# Designing a nanobody against glucosamine-6-phosphate deaminase

The target is glucosamine-6-phosphate deaminase from Spiroplasma.

Target sequence: MTTFNLDEYVGLEPTHLQSYRYFMNEKLFDHLNIDKNHTYVPLGTGDYVAGAKEYDALIAKAGGIDLQLLGVGTNGHVGFNEPLADFNSLTGVVDLVETTIQANARFFASANEVPKQAVSMGIKSILNAKKIILIANGSNKAQAIKQLVEGEINNLWPCTALQMHQDVTVVVDKTAAGLLQSHGININ

Starting nanobody, numbered sequentially along the chain: EVQLVESGGGVVQPGGSLRLSCAASGFTVGDHIMYWYRQAAGIERELIAAIYRSGSTQYVDSVKGRFTISRDNSENTMYLQMNSLRAEDTGLYYCATILYNSRRGFVRYWGQGTLVTVSS

Backbone model:
């Protein structure tokens, strides 16, 4: 089984407690009978700009992603593709938005340590997956879900790019679906 | 039961026109975003046009100005008017929508496709 994570923070070594590599090893990979040499997370240190470009090449060499799992931000971001993201973007370095930096600050000892950038799969990289499942829970996701399911495709709400994909499933709880008007949803 | 049935495909010369229809049942066309996709030989289906609940429309650059998506809510049918057809427009044309499935969430539903061939 081969896995590819969406992103990693710039400035965190893979052994750092707050890196996605450490989180994935700690919470998932160390509990599976999996070859960790086939679990991929973007590099956040060293030549991470070159590593970001190589990440798309690794995905292609592995035959592409069969299933891409996504969450969604309250502002409609997917991965770290924030509002105004280029829908043709590939894996690259992105600046984190201030709300993300502030939300992360509680996990670091000092402000200097809080990541300001990440390496993230771009919108085009995500859309290259064969199947996408997006999962959203909670009323704070309701506006993003309304935009994704009922709104126009536009980069002010990056999740709307998923309307372009031929095989997308959106799984929501009742409160995340709370602003949908035309679907008659009863999610109990 | 959800069904989408495309019709109106055929053979046409370059520069010609065709009108595709997508008859829907099991849901109301005007309540949902409706899409046209096309699939040329050897490539994946690509989105080419959408019509939103509001009636506003959106197109990919390669068809903008030549194709018009529309709907008739009284007939529960969506249309694609294709003008100034080119050889690269040849392919299977599918209508689609996203609907709620109580077991799977919001998933895409497809018609069977209608073939458009543009050749001299």
């Amino acid at each position: 089984m081969t896995t590819f994570n969406l992103d990693e923070y710039v400035g965190l070594e893979p052994t750092h407690l707050q890196s996605y590599r450490y989180f994935m090893n700690e919470k998932l990979f160390d509990h599976l009978n999996i070859d960790k040499n086939h679990t991929y997370v973007p590099l956040g240190t060293g030549d991470y700009v070159a590593g970001a470009k190589e990440y798309d090449a690794l995905i292609a060499k592995a035959g592409g992603i069969d299933l891409q799992l996504l969450g969604v931000g309250t502002n409609g971001h997917v991965g770290f593709n924030e509002p105004l993201a280029d829908f043709n973007s590939l894996t690259g370095v992105v600046d984190l938005v201030e709300t993300t930096i502030q939300a992360n600050a509680r996990f670091f000892a000092s402000a200097n340590e809080v990541p300001k950038q990440a390496v993230s799969m771009g919108i085009k990289s995500i859309l290259n997956a064969k199947k996408i499942i997006l999962i959203a829970n909670g009323s704070n996701k309701a506006q993003a879900i309304k935009q994704l399911v009922e709104g126009e495709i536009n980069n002010l709400w990056p999740c709307t790019a998923l309307q372009m994909h031929q095989d997308v499933t959106v799984v929501v709880d009742k409160t995340a679906a709370g602003l949908l008007q035309s679907h008659g949803i009863n999610i109990n | 039961e959800v069904q989408l049935v495309e019709s109106g495909g055929g053979v046409v010369q370059p520069g010609g026109s065709l009108r595709l229809s997508c008859a829907a049942s099991g849901f109301t066309v005007g309540d949902h975003i409706m899409y046209w996709y096309r699939q040329a030989a050897g490539i994946e289906r690509e989105l080419i046009a959408a019509i939103y609940r509001s009636g506003s429309t959106q197109y990919v650059d390669s068809v903008k100005g030549r194709f018009t998506i529309s709907r008739d809510n009284s007939e529960n049918t969506m249309y694609l008017q294709m003008n100034s057809l080119r050889a690269e427009d040849t392919g299977l044309y599918y209508c689609a929508t996203i609907l709620y499935n109580s077991r799977r969430g919001f998933v895409r539903y497809w018609g069977q496709g209608t073939l458009v061939t543009v050749s001299s």

Every structure and outcome here reflects a computed view of the interface rather than a laboratory measurement.

## Trial 1: I33T/F106Y

Q: Binder Ile33, in CDR1, rests against target Glu150. Binder Phe106, in CDR3, sits among target Val149, Val172, Leu180 and His183 and shares a backbone hydrogen bond with Val170. What happens with threonine at 33 and tyrosine at 106?

A: Predicted binding is improved, and this design becomes the parent sequence, the baseline for comparison. Thr33 only grazes the target, while Tyr106 keeps the old contacts except with target His183. Some packing is lost elsewhere too, so the contacts do not explain the gain, and neither change can be credited alone.

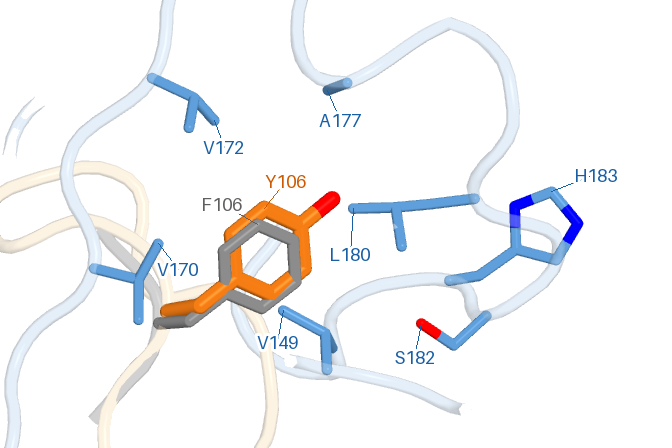
F106Y is shown with target residues including Val149, Val172 and Leu180, with the old side chain gray, the new one orange and the target blue. In every panel, a dashed line is a polar contact in that particular model; only those that persist from model to model count as bonds in the text.

## Trial 2: D31N

Q: Binder Asp31, in CDR1, just brushes target Ser182. What does neutral asparagine do here?

A: Predicted binding is essentially unchanged, and the parent sequence stays. Asn31 makes the same faint contact, suggesting that the charge matters little.

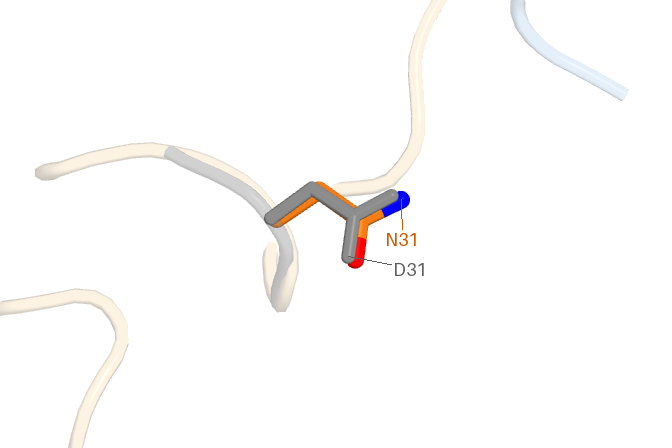
D31N is shown with no target residue near enough to draw.

## Trial 3: Y52R

Q: Binder Tyr52, in CDR2, lies against target Gly151 and Glu152 and hydrogen-bonds to the backbone of Ile153. How does arginine compare?

A: It is predicted to bind more weakly and is dropped. Arg52 keeps the packing but trades the Ile153 bond for bonds to target Gln163 and the Gly151 backbone, while binder Tyr106 loses contact with target Val149. A flat ring with a hydroxyl may suit this loop better than a flexible chain.

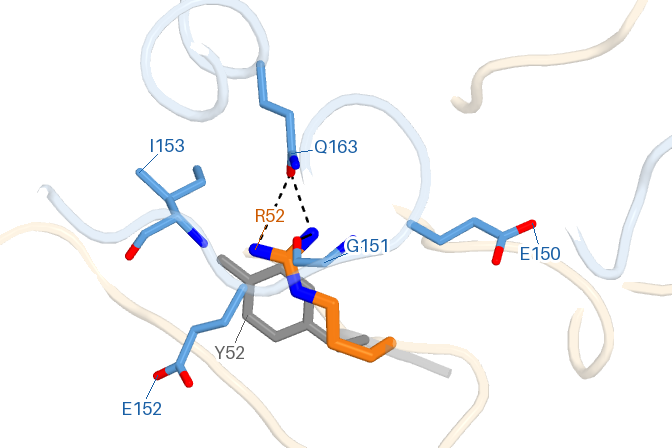
Y52R is shown beside target Glu150 through Ile153 and Gln163.

## Trial 4: N101D/Y106F

Q: In the binder's CDR3, Asn101 has no stable target contact, while Tyr106 nestles against target Val149, Val172 and Leu180. What follows from aspartate at 101 and a return to phenylalanine at 106?

A: The pair comes out behind in the prediction and is not kept. Phe106 retains the backbone bond and adds packing against target Val170 and Ile185, and Asp101 stays unengaged. The added contacts do not account for the loss, and this trial alone cannot separate the changes.

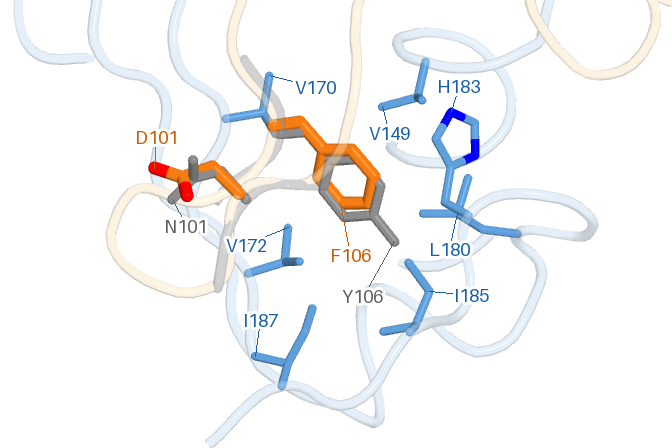
N101D/Y106F is shown with target residues including Val149, Val170, Leu180 and Ile185.

## Trial 5: Y35T

Q: Binder Tyr35, in CDR1, presses against target Gln163 and hydrogen-bonds to it. What is the effect of threonine?

A: Predicted binding is sharply reduced, so Tyr35 stays. The variant cannot be placed reliably on the target. Threonine has a hydroxyl too, but probably lacks the reach to engage Gln163.

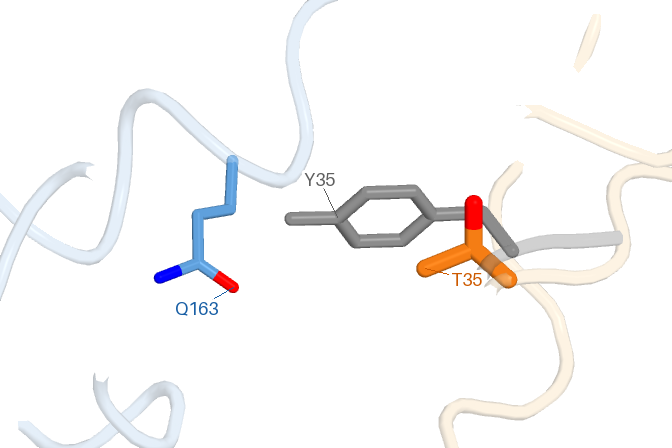
Y35T is shown with target Gln163.

## Trial 6: V107P

Q: Binder Val107, in CDR3, leans on Thr169 in a target strand. How does proline fare?

A: The variant is predicted to bind far worse and is discarded. No dependable binding arrangement emerges. Proline restricts the backbone and lacks an amide hydrogen, which may disrupt the neighboring pairing of binder Tyr106 with target Val170.

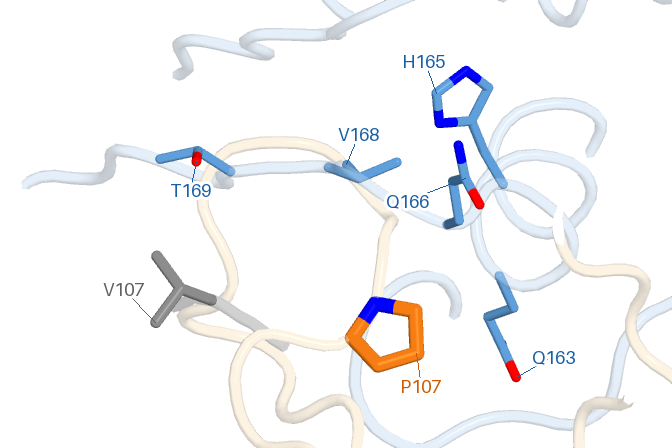
V107P is overlaid on the parent's pose near target Gln163, Val168 and Thr169.

## Trial 7: N101T

Q: Binder Asn101 has no lasting partner on the target. What if it becomes threonine?

A: Predicted binding is reduced, and the change is set aside. Thr101 gains contact with target Ile187, so the contacts offer no explanation. Asparagine may instead support the shape of CDR3.

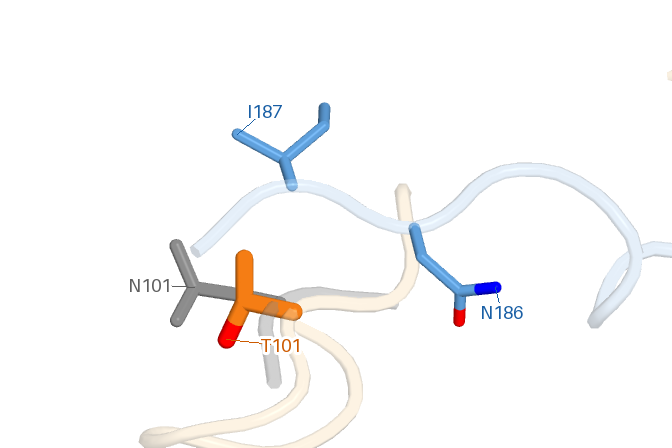
N101T is shown with target Asn186 and Ile187.

## Trial 8: H32S

Q: In the parent sequence, His32 of CDR1 rests on target Ser182. What does serine do in its place?

A: This variant is predicted to bind more weakly, so His32 remains. Ser32 makes no persistent contact, probably because it is too short to span the gap.

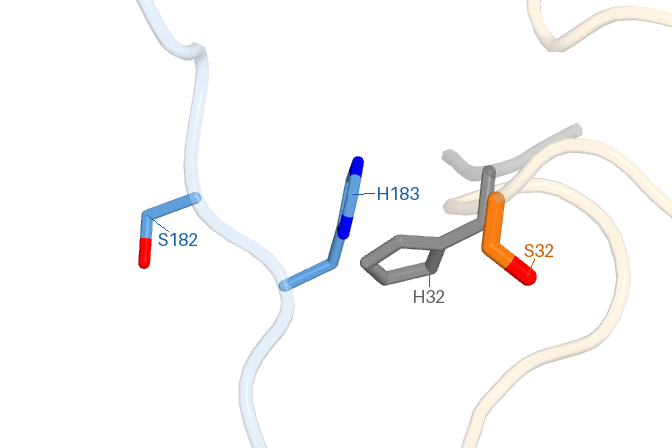
H32S is shown with target Ser182 and His183.

## Trial 9: S56A/R108N

Q: Binder Ser56, in CDR2, hydrogen-bonds to target Glu152, and binder Arg108, in CDR3, to the backbone of target Gln163 and His165. How do alanine at 56 and asparagine at 108 compare?

A: They come out far behind in the prediction, and neither is kept. The binder's placement becomes uncertain. Alanine lacks the hydroxyl and asparagine is much shorter than arginine, so lost hydrogen bonds at either site could be responsible.

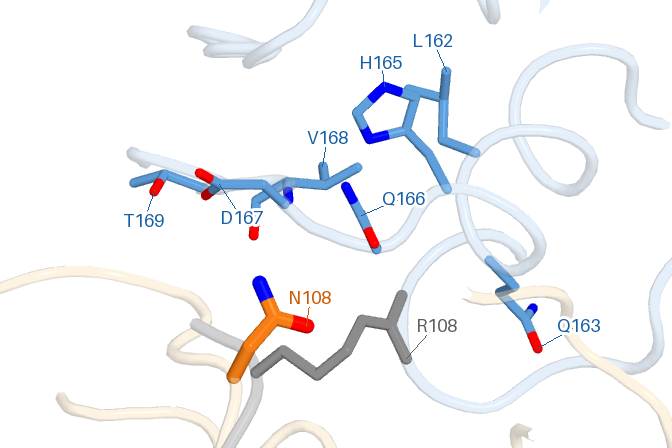
R108N is overlaid on the parent's pose near target Gln163, His165 and Gln166.

## Trial 10: Y35F/Y52L

Q: Binder Tyr35 hydrogen-bonds to target Gln163, and binder Tyr52 covers the target loop from Gly151 to Ile153. What happens with phenylalanine at 35 and leucine at 52?

A: Predicted binding is greatly reduced, and both tyrosines stay. No trustworthy model of the complex results. Losing both hydroxyls and one ring probably removes hydrogen bonds and packing, though each change's share is unknown.

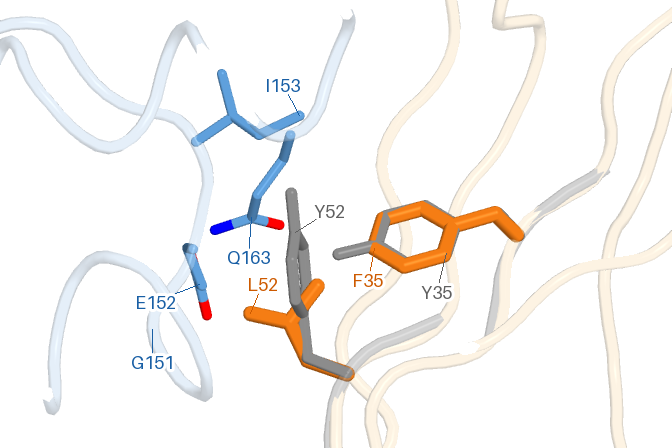
Y35F/Y52L is overlaid on the parent's pose with target Gly151, Glu152, Ile153 and Gln163.

## Trial 11: R108S

Q: Binder Arg108 hydrogen-bonds to the target backbone at Gln163 and His165. What is the effect of serine here?

A: The design is predicted to bind much more weakly and is dropped. It finds no convincing position on the target. Arginine's length and hydrogen-bond donors probably let it hold backbone carbonyls beyond a shorter residue's reach. Its loss could also be enough to explain trial 9.

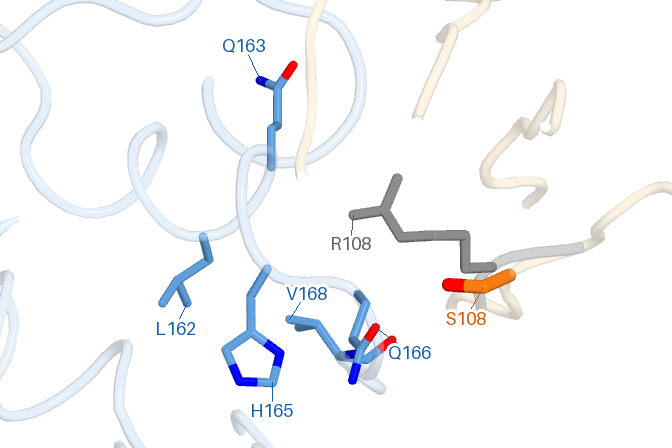
R108S is overlaid on the parent's pose near target Gln163, His165 and Val168.

## Trial 12: N101D

Q: Binder Asn101 makes no regular target contact. How does aspartate fare as the only change?

A: It comes out behind in the prediction, leaving the parent sequence in place. Asp101 also has no steady partner, although binder Tyr100 gains contact with target Ile185. Since neutral threonine loses too, loop shape is a likelier reason than charge alone. The loss in trial 4 therefore need not come from Y106F.

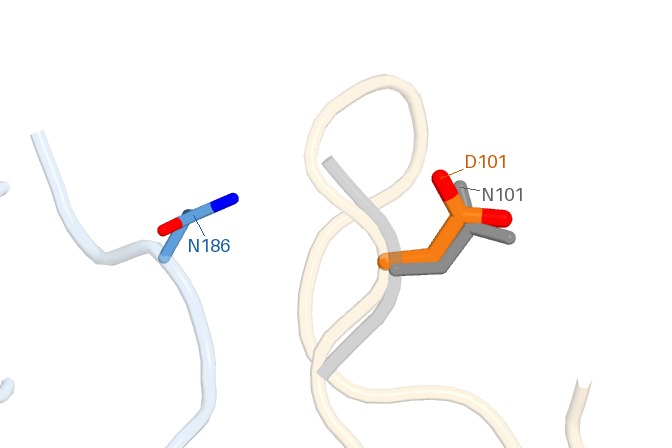
N101D is shown with target Asn186.

## Trial 13: T33N

Q: Binder Thr33 lightly contacts target Val149, Glu150 and Gln163. What does asparagine do here?

A: It is predicted to bind more tightly, and T33N joins the parent sequence. Asn33 lies against target Glu150 and hydrogen-bonds to Gln163 and the backbone of Glu150 and Gly151. Its amide reaches farther than threonine's hydroxyl and offers both donor and acceptor groups, which probably lets it bridge these polar sites.

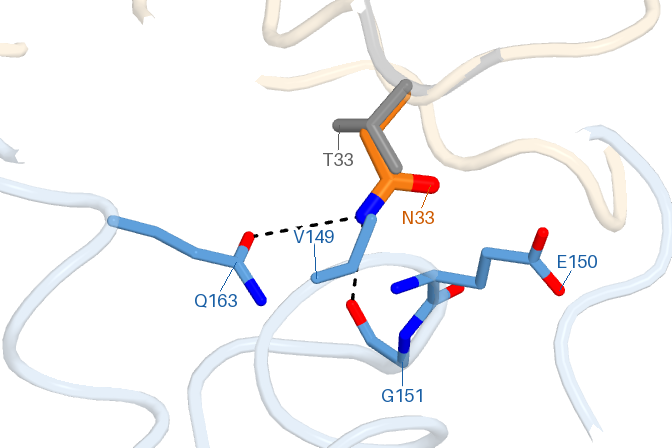
T33N is shown with target Val149, Glu150, Gly151 and Gln163.

## Trial 14: S54Y/R108I

Q: Binder Ser54, in CDR2, skims target Glu152. Binder Arg108 bonds to the target backbone at Gln163 and His165 and rests on Gln166. What follows from tyrosine at 54 and isoleucine at 108?

A: Predicted binding is reduced, and neither change is retained. Tyr54 gains a hydrogen bond to target Gln181, but Ile108 only brushes target His165 through Val168. Losing arginine's bonds is the likely cost, consistent with trial 11. The effect of S54Y alone is unknown.

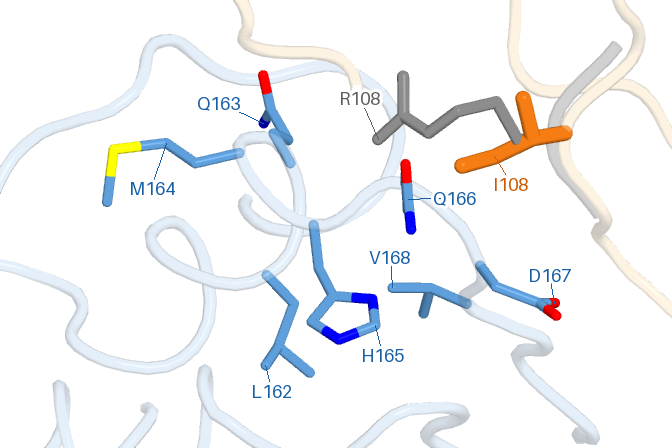
R108I is shown with target Leu162 through Val168.

## Trial 15: I98L

Q: Binder Ile98, in CDR3, makes glancing contact with target Val149. How does its isomer leucine compare?

A: Leucine comes out ahead in the prediction and is kept. Leu98 lightly touches target Val149, Val168 and Val170. Binder Tyr106 gains packing against target Val170, while binder Arg108 loses it against target Gln166. Leucine's different branching may help CDR3 settle onto this hydrophobic patch.

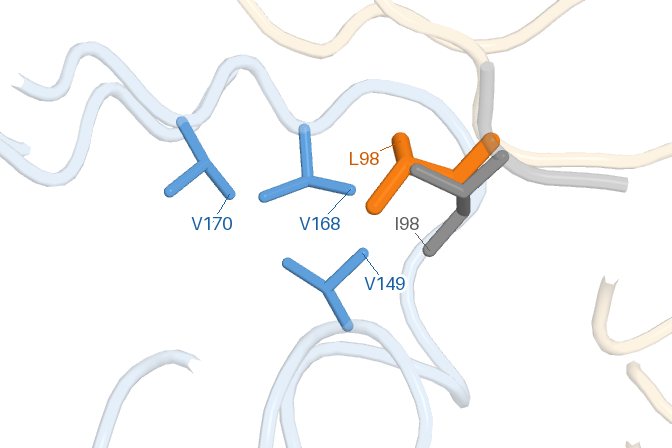
I98L is shown with target Val149, Val168 and Val170.

## The final design

The best design carries I33N/I98L/F106Y relative to the start. It is predicted to bind far better than the starting nanobody, and its interface is modelled with confidence.

Final sequence: EVQLVESGGGVVQPGGSLRLSCAASGFTVGDHNMYWYRQAAGIERELIAAIYRSGSTQYVDSVKGRFTISRDNSENTMYLQMNSLRAEDTGLYYCATLLYNSRRGYVRYWGQGTLVTVSS

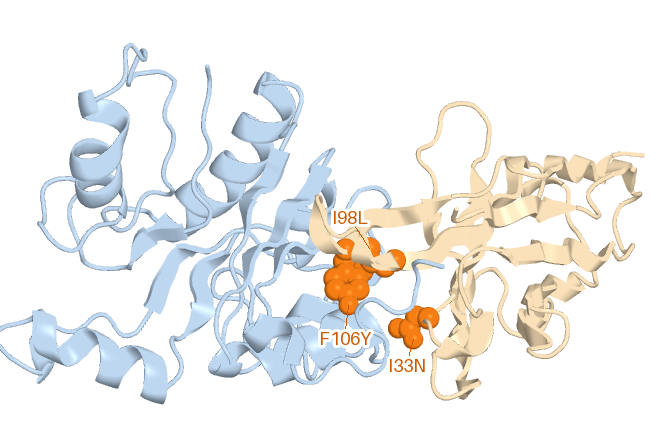
The final complex is shown with the target pale blue, the binder pale orange and the side chains that differ from the start as orange spheres.

## What this target wants from a binder

The predictions favor hydrogen bonds around target Gln163 and the nearby backbone. On the binder, that means an amide at 33 (asparagine), a ring with a hydroxyl at 35 (tyrosine) and a long donor at 108 (arginine). Binder Tyr52 adds a ring against the target loop from Gly151 to Ile153.

At the hydrophobic patch of target Val149, Val170, Val172 and Leu180, the predictions favor an aromatic residue at binder position 106, with leucine at 98 nearby. Tyrosine is carried at 106, but no trial isolates an advantage over phenylalanine. Both pair with the backbone of target Val170.

The predictions disfavor proline at binder position 107, short side chains at 32, 35 or 108, and arginine at 52. They also favor keeping binder Asn101 over aspartate or threonine, even though it has no steady contact with the target.